# Mutating a nanobody against LolD

The target is LolD from Chloroflexota, the ATP-binding protein of the lipoprotein-releasing system. The site combines helical surface with neighbouring strands and loops, and the binder is a 125-residue nanobody.

Target sequence: MAELLVQIEDVSKEYIAGAVRVIALQEISLTVERGEFLAIVGPSGSGKTTLLNLIGALDRPTRGRVVVDGIDLGALRGDRLADFRRERIGFVFQLFHLVPDLTALENVMLPLIPYRRQLKFNLEQRARALLEAVGLGNRMRHLPGQLSGGEQQRVAIARALIGNPRLLLADEPTGNLDSQTGKEIVELLRRLNREQGLTVIVTTHNPEIVAWSDRVVRLRDGRIVTA

Starting nanobody: EVQLVESGGGLVQPGGSLTLSCAASGFDFSSSPIAWYRQAPGKKRELVAGINSEGDALYMDSVKGRFTISRDNAKNSVYLQMNSLRAEDTAVYYCATAIPVDDDSGDDTDFSMLWGQGTLVTVSS

Modelled complex:
């Protein structure tokens, strides 16, 4: 009886543009065990990013339920949903989404800055430790424009971990990186999964991630198909 | 026929060594990353080591320094040299790769996992 971290129950997602309905996901059911490294694969437009956004509480399903870390996301709204994302979920994006006017250190701290007085730990100390853990101990004062793509992704990974989340969601984390740099990011994500028991869900076209995942889920036309 | 076939498992004493082989057929082996996984009784299958098409290797911390993965593209084979074996290395070992799926979706390549049938390694005195 494996302990589940994510439960997706008959989830569908539709977008409405004028008189047209676009169906992004259809009747998705999926469970993810604690500590699992899961790859989600499929062609462009298959629903991978949409599914990741629903799991990460960045969007809501049209129908169905999403349960993460024992909490039904549909039961949360407003500040409570934002608190949940901040406390339980880390996000890594293909395009990094670093704030260009902030240093690497400041980017890593940013998700928790508004809550600094409430923290039971030193925010800057944790952020420095995370940057050292991702190999950027001597780049903390650099702006994103002074960092390579791989260095920017390492900053984004450190930022995603600042809240000590139970779940890391990575949307094409190597899609903007060359082959060798991508391999380094894969090794980092796998190390975090193994050493910290971090549950990782990654969307990807990278065969190394796919081959080295615990499980692969394939999407096609908004549906899970046999992988 | 597209397949991976493991061999070389067996009984070995603690501290001993064993070499596993994985023979591939029916796909473009030289361009494919290959990984070794293992599943101990009552446990989930876990990654052990991987090797990409260029020969770069990745090792999980539990085996780093003791295991070596290598490939021979001329023989369509991947090897796992296991040294300094411990009781906790007892498991069924599988090789695996990501196989492009036959969906002709155009711009993107999609993948599924291809698994071998496994070979049992027992470390016991």
């Amino acid at each position: 009886m494996a302990e589940l971290l994510v439960q997706i129950e008959d989830v569908s997602k539709e977008y409405i543009a004028g008189a047209v309905r676009v169906i992004a996901l259809q009747e998705i059911s999926l469970t993810v065990e604690r500590g699992e490294f899961l790859a989600i694969v499929g062609p462009s437009g298959s629903g991978k990013t949409t599914l990741l956004n629903l799991i990460g509480a960045l969007d809501r399903p049209t129908r169905g339920r999403v349960v993460v870390d024992g909490i039904d996301l549909g039961a949360l709204r407003g500040d409570r949903l934002a608190d949940f994302r901040r406390e339980r979920i880390g996000f890594v994006f293909q395009l990094f989404h670093l704030v260009p006017d902030l240093t690497a250190l400041e980017n890593v701290m940013l998700p928790l800055i508004p809550y600094r007085r409430q923290l039971k730990f030193n925010l800057e100390q944790r952020a420095r430790a995370l940057l050292e853990a991702v190999g950027l101990g001597n780049r903390m004062r650099h702006l994103p424009g002074q960092l390579s793509g791989g260095e920017q992704q390492r900053v984004a990974i450190a930022r995603a971990l600042i809240g000590n989340p139970r779940l890391l969601l990575a949307d094409e984390p190597t899609g903007n990186l060359d082959s060798q740099t991508g391999k380094e990011i894969v090794e980092l994500l796998r190390r975090l999964n193994r050493e910290q028991g971090l549950t990782v869900i990654v969307t990807t076209h990278n065969p190394e991630i796919v081959a080295w995942s615990d499980r692969v889920v394939r999407l096609r036309d908004g549906r899970i198909v046999t992988a | 026929e597209v397949q991976l076939v493991e061999s070389g498992g067996g009984l070995v004493q603690p501290g001993g060594s064993l070499t596993l082989s994985c023979a591939a057929s029916g796909f473009d082996f030289s361009s494919s990353p290959i990984a070794w996984y293992r599943q101990a009784p009552g446990k989930k299958r876990e990654l052990v080591a991987g090797i990409n098409s260029e020969g770069d290797a990745l090792y999980m911390d539990s085996v780093k320094g003791r295991f070596t993965i290598s490939r021979d593209n001329a023989k369509n084979s991947v090897y796992l040299q296991m040294n300094s074996l411990r009781a906790e290395d007892t498991a069924v070992y599988y090789c695996a790769t990501a196989i492009p799926v036959d969906d002709d979706s155009g711009d993107d390549t999609d993948f599924s996992m291809l698994w071998g049938q496994g070979t049992l390694v027992t470390v016991s005195s």

Numbering is sequential along each chain and follows no antibody scheme. The nanobody's CDR loops and framework gather around target P207, E208, V210, A211 and W212, while CDR3 also reaches target P43 and R218.

All structures and outcomes here are computed predictions, and none is a laboratory measurement. Each round makes one mutation in the template, the best design so far.

## Round 1: G50→Y

Is the G50→Y variant a stronger binder than the template? No, it is predicted to be weaker. G50, in CDR2, only grazes target W212, and with tyrosine there the nanobody has no reliable placement. A large ring may be hard to fit where there was no side chain.

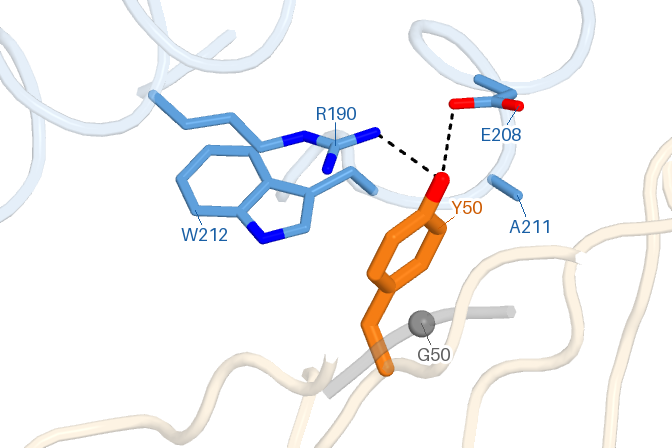
G50→Y, with the old residue gray, the new one orange, and target R190, E208, A211 and W212 blue. In every panel, a dashed line is a polar contact in that particular model; the text counts only contacts that most of the models share.

## Round 2: G50→M

If we make G50→M, do we lose affinity? Yes, predicted affinity falls. Glycine's faint contact with target W212 again gives way to an uncertain pose. Methionine is flexible, so the trouble may be bulk of any shape, or the loss of glycine's backbone freedom.

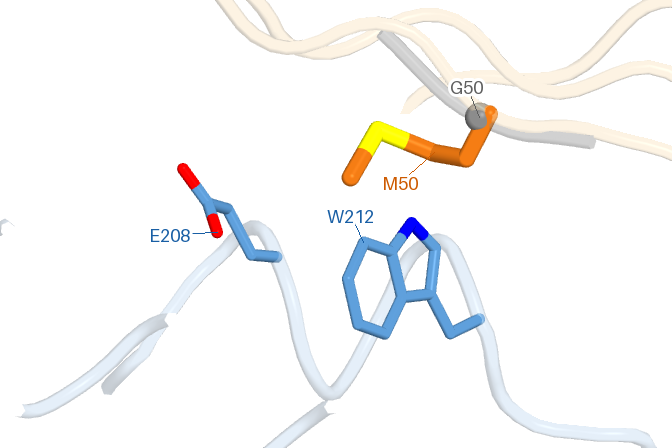
G50→M beside target E208 and W212.

## Round 3: M113→I

Could M113→I weaken the interaction with the target? Unlikely; it is predicted to stay similar. In CDR3, M113 rests against target V210, A211 and V216. Isoleucine, also hydrophobic, keeps the last two, which seems to suffice even though some contacts elsewhere lapse, including that of binder M60 with target R194. The template keeps methionine.

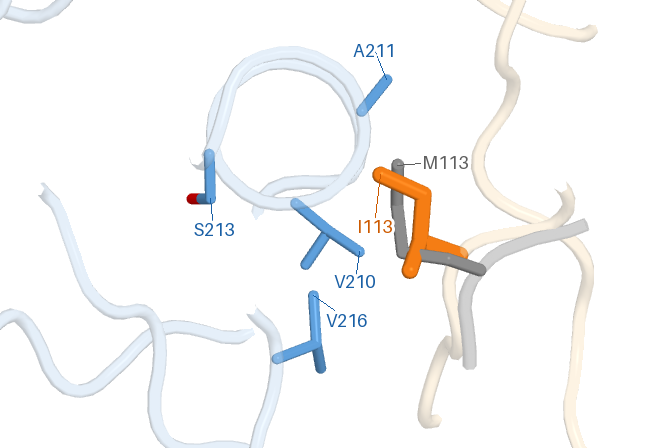
M113→I among target V210, A211, S213 and V216.

## Round 4: I51→F

True or false: compared with the template, I51→F changes binding very little. False; modelled binding deteriorates. I51, in CDR2, hardly meets target W212, and the variant cannot be placed with confidence. This position usually faces a nanobody's core, so the ring may disturb the loop's support.

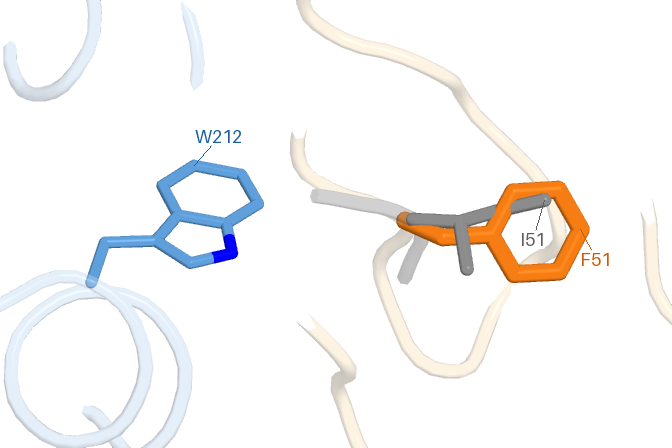
I51→F with target W212.

## Round 5: F111→Y

Would F111→Y be a gain or a loss for binding? A predicted gain, and Y111 enters the template. In CDR3, F111 lies against target H205, P207 and V210, while tyrosine retains only P207 and V210. The added hydroxyl may suit a partly exposed spot, but no new contact explains the improvement.

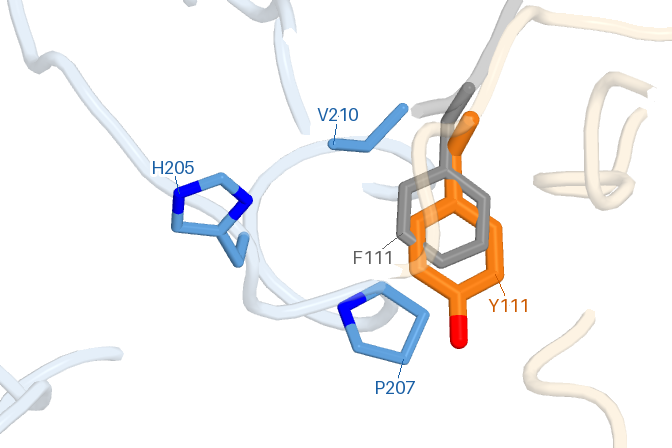
F111→Y beside target H205, P207 and V210.

## Round 6: S105→W

What would you expect if S105→W were applied to the binder? Expect weaker binding, most likely. S105, in CDR3, brushes target P43 and R220, whereas tryptophan finds no lasting partner. The large ring is probably left exposed with nothing to offset the cost.

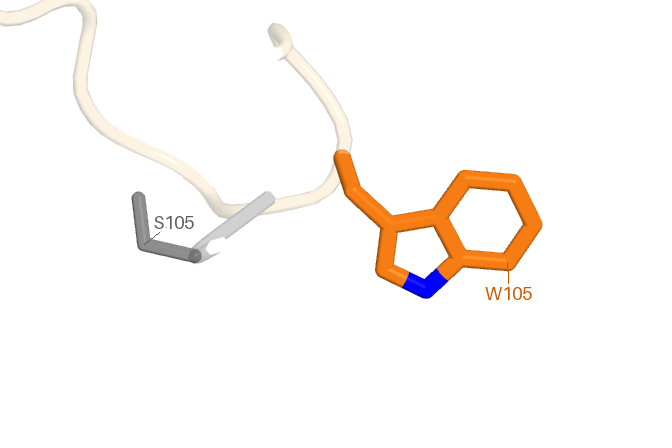
S105→W, with the old binder laid onto the new pose and no target residue near enough to draw.

## Round 7: D103→L

Is the D103→L variant a stronger binder than the template? No, it is computed to be weaker. D103, also in CDR3, skims target P43 and R220, and leucine holds no stable contact. Aspartate may be better suited to a loop position surrounded by water.

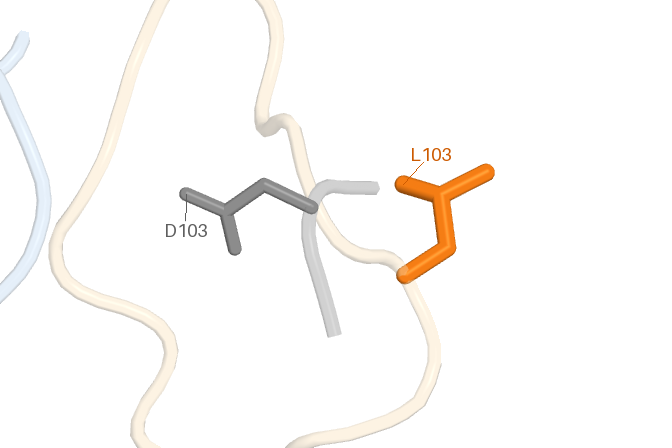
D103→L, with the old binder overlaid on the new pose and no target residue within drawing range.

## Round 8: I34→M

If we make I34→M, do we lose affinity? No, we are predicted to gain it, and M34 joins the template. I34, in CDR1, has only marginal contact with target W212, but M34 hydrogen-bonds to it through the binder's backbone. The backbone of binder Y111 also gains a bond to target R218. Since both bonds use main-chain atoms, methionine probably acts indirectly, letting the loops settle differently.

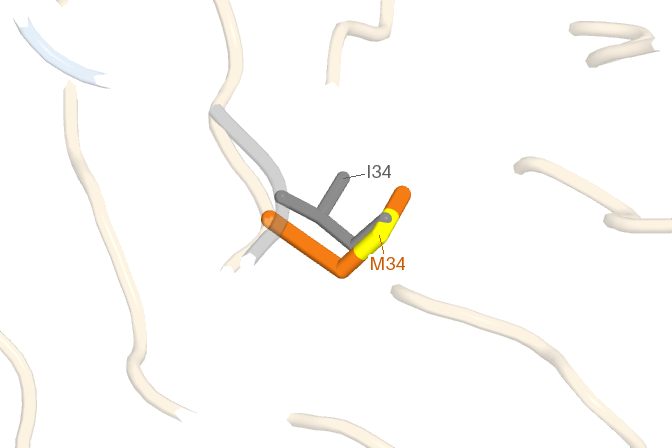
I34→M, with no target residue close enough to show.

## Round 9: M113→K

Could M113→K weaken the interaction? Unlikely; it is predicted to strengthen it, and K113 is carried forward. Lysine preserves methionine's packing against target V210, A211 and V216, and adds hydrogen bonds to the backbone of target V210, A211 and S213. Carbonyl oxygens at the end of a helix welcome a positive donor, which plausibly outweighs the lost contact between binder L58 and target R190.

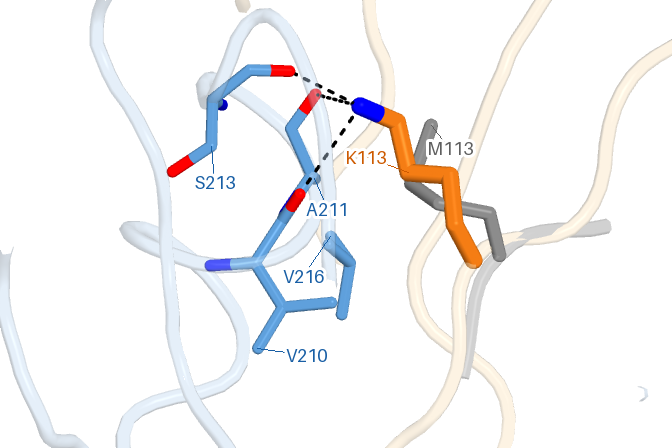
M113→K among target V210, A211, S213 and V216.

## Round 10: G50→Y

True or false: on the updated template, G50→Y changes binding very little. False; predicted binding deteriorates sharply. Where glycine scarcely reaches target W212, tyrosine now packs against it and target E208, hydrogen-bonding to the latter. Other contacts appear too, but binder M34 loses its bond to target W212, and binder L47 and N52 lose their packing on target R190 and E208, respectively. The ring seems to win its contacts by upsetting a better arrangement.

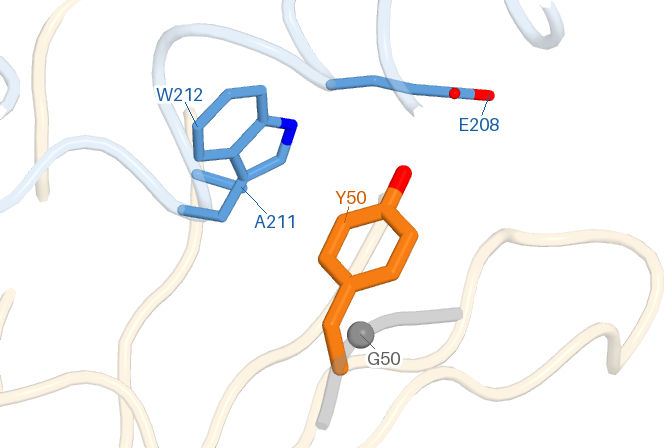
G50→Y beside target E208, A211 and W212.

## Round 11: S105→T

Would S105→T be a gain or a loss for binding? Neither, according to the prediction, so serine stays. In this template S105 leans on target P43, while threonine makes no persistent contact. That contact appears to matter little when the replacement is small and polar.

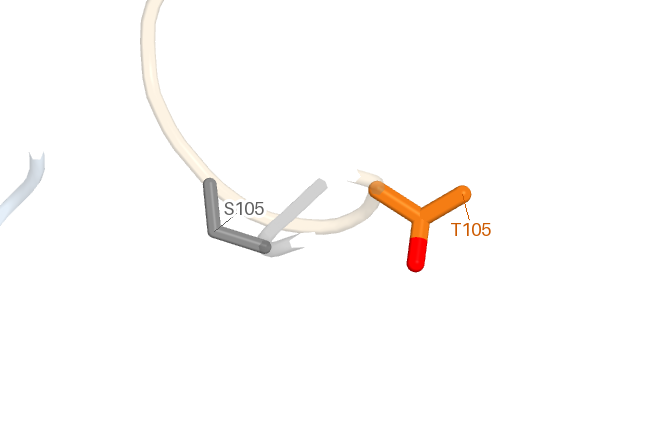
S105→T, with the old binder laid onto the new pose and no target residue near enough to show.

## Round 12: K113→E

What would you expect from K113→E? Expect far weaker binding, in all likelihood. Lysine bonds to the backbone of target V210, A211 and S213, but with glutamate no dependable pose emerges. A carboxylate cannot donate those hydrogen bonds and would probably repel the carbonyl oxygens.

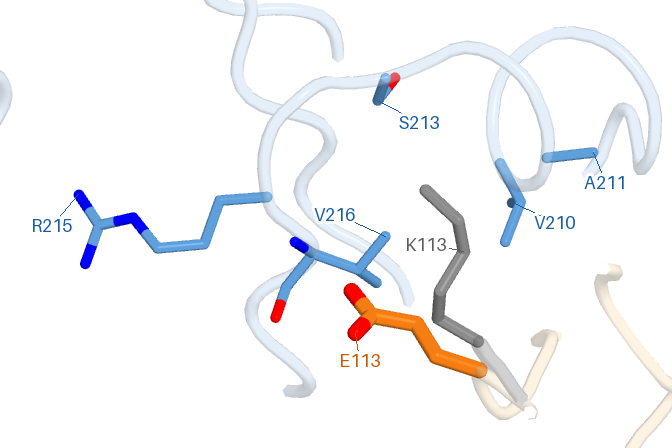
K113→E, with the variant laid onto the earlier design's pose beside target V210, A211, S213, R215 and V216.

## Round 13: D103→I

Does D103→I make a stronger binder than the template? No, the prediction is a weaker one. Neither residue touches the target consistently. Elsewhere, binder Y37 gains a bond to the backbone of target W212, while binder L47 loses its packing on that residue. As with leucine, a hydrophobic replacement may alter the shape CDR3 prefers.

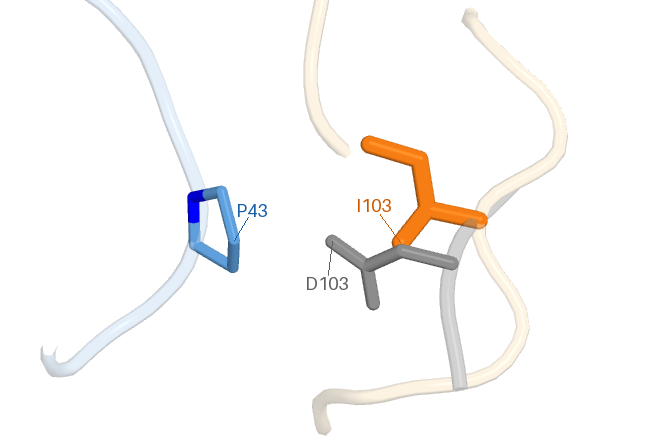
D103→I with target P43.

## Round 14: D107→Y

If we make D107→Y, do we lose affinity? Yes, computed affinity falls. This CDR3 position has no steady partner before or after. Binder Y37 and K44 gain bonds to the target backbone, while binder K113 stops packing against target V210. The effect looks indirect, and the contacts leave its cause unclear.

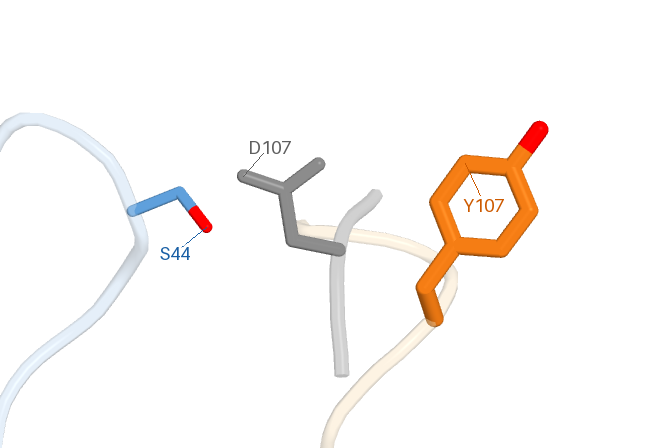
D107→Y with target S44.

## Round 15: A35→Y

Could A35→Y weaken the interaction? Yes, it is predicted to weaken it greatly. A35, at the end of CDR1, lightly touches target A211 and W212, and the variant finds no convincing way to dock. There is probably no room for a ring so near the centre of the interface.

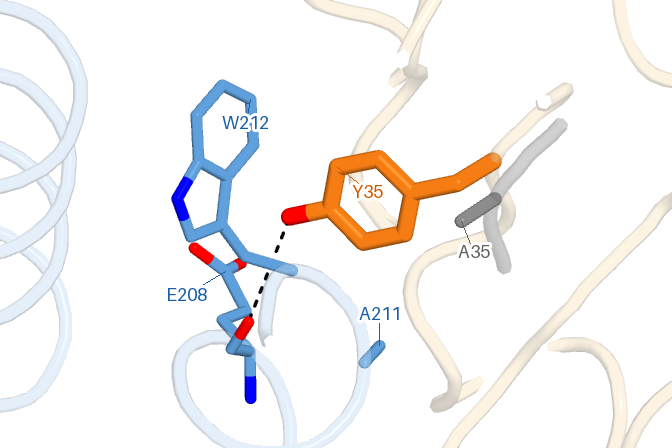
A35→Y beside target E208, A211 and W212.

## The final template

The best design is the one from round 9, carrying I34→M, F111→Y and M113→K. It is predicted to bind far better than the start, with a confidently modelled interface.

Final nanobody: EVQLVESGGGLVQPGGSLTLSCAASGFDFSSSPMAWYRQAPGKKRELVAGINSEGDALYMDSVKGRFTISRDNAKNSVYLQMNSLRAEDTAVYYCATAIPVDDDSGDDTDYSKLWGQGTLVTVSS

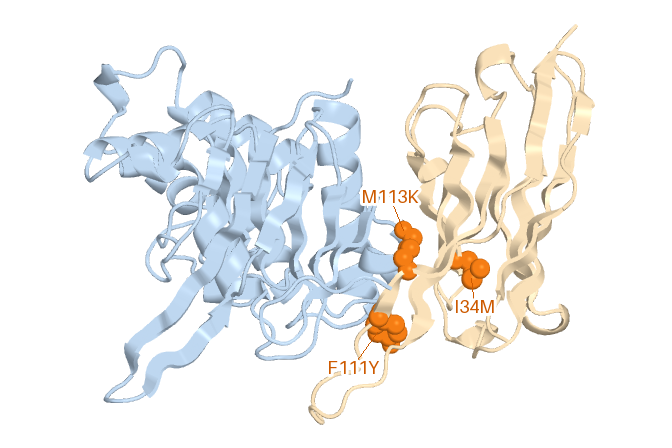
The final complex, with the target pale blue, the binder pale orange and the side chains that differ from the start as orange spheres.

## What LolD wants from a binder

The predictions favor a close fit around the target stretch from P207 to S213. At binder position 113 they prefer lysine, whose long chain packs while its positive tip donates hydrogen bonds to the target backbone. They also prefer binder Y111 against target P207 and V210, and binder M34 with its backbone bond to target W212.

Other contacts persist without being tested by mutation. Binder P33, L47, L58 and A98 supply nonpolar packing, and binder Y37, N52 and D110 supply hydrogen bonds. Binder K44 forms a salt bridge with target E33.

Elsewhere in the binder, the predictions favor keeping A35 and G50 small, isoleucine at 51, a small polar residue at 105 and aspartate at 103 and 107. They disfavor a negative charge at 113, large hydrophobic residues along the outer stretch of CDR3, and extra bulk facing target W212, even when it brings new contacts.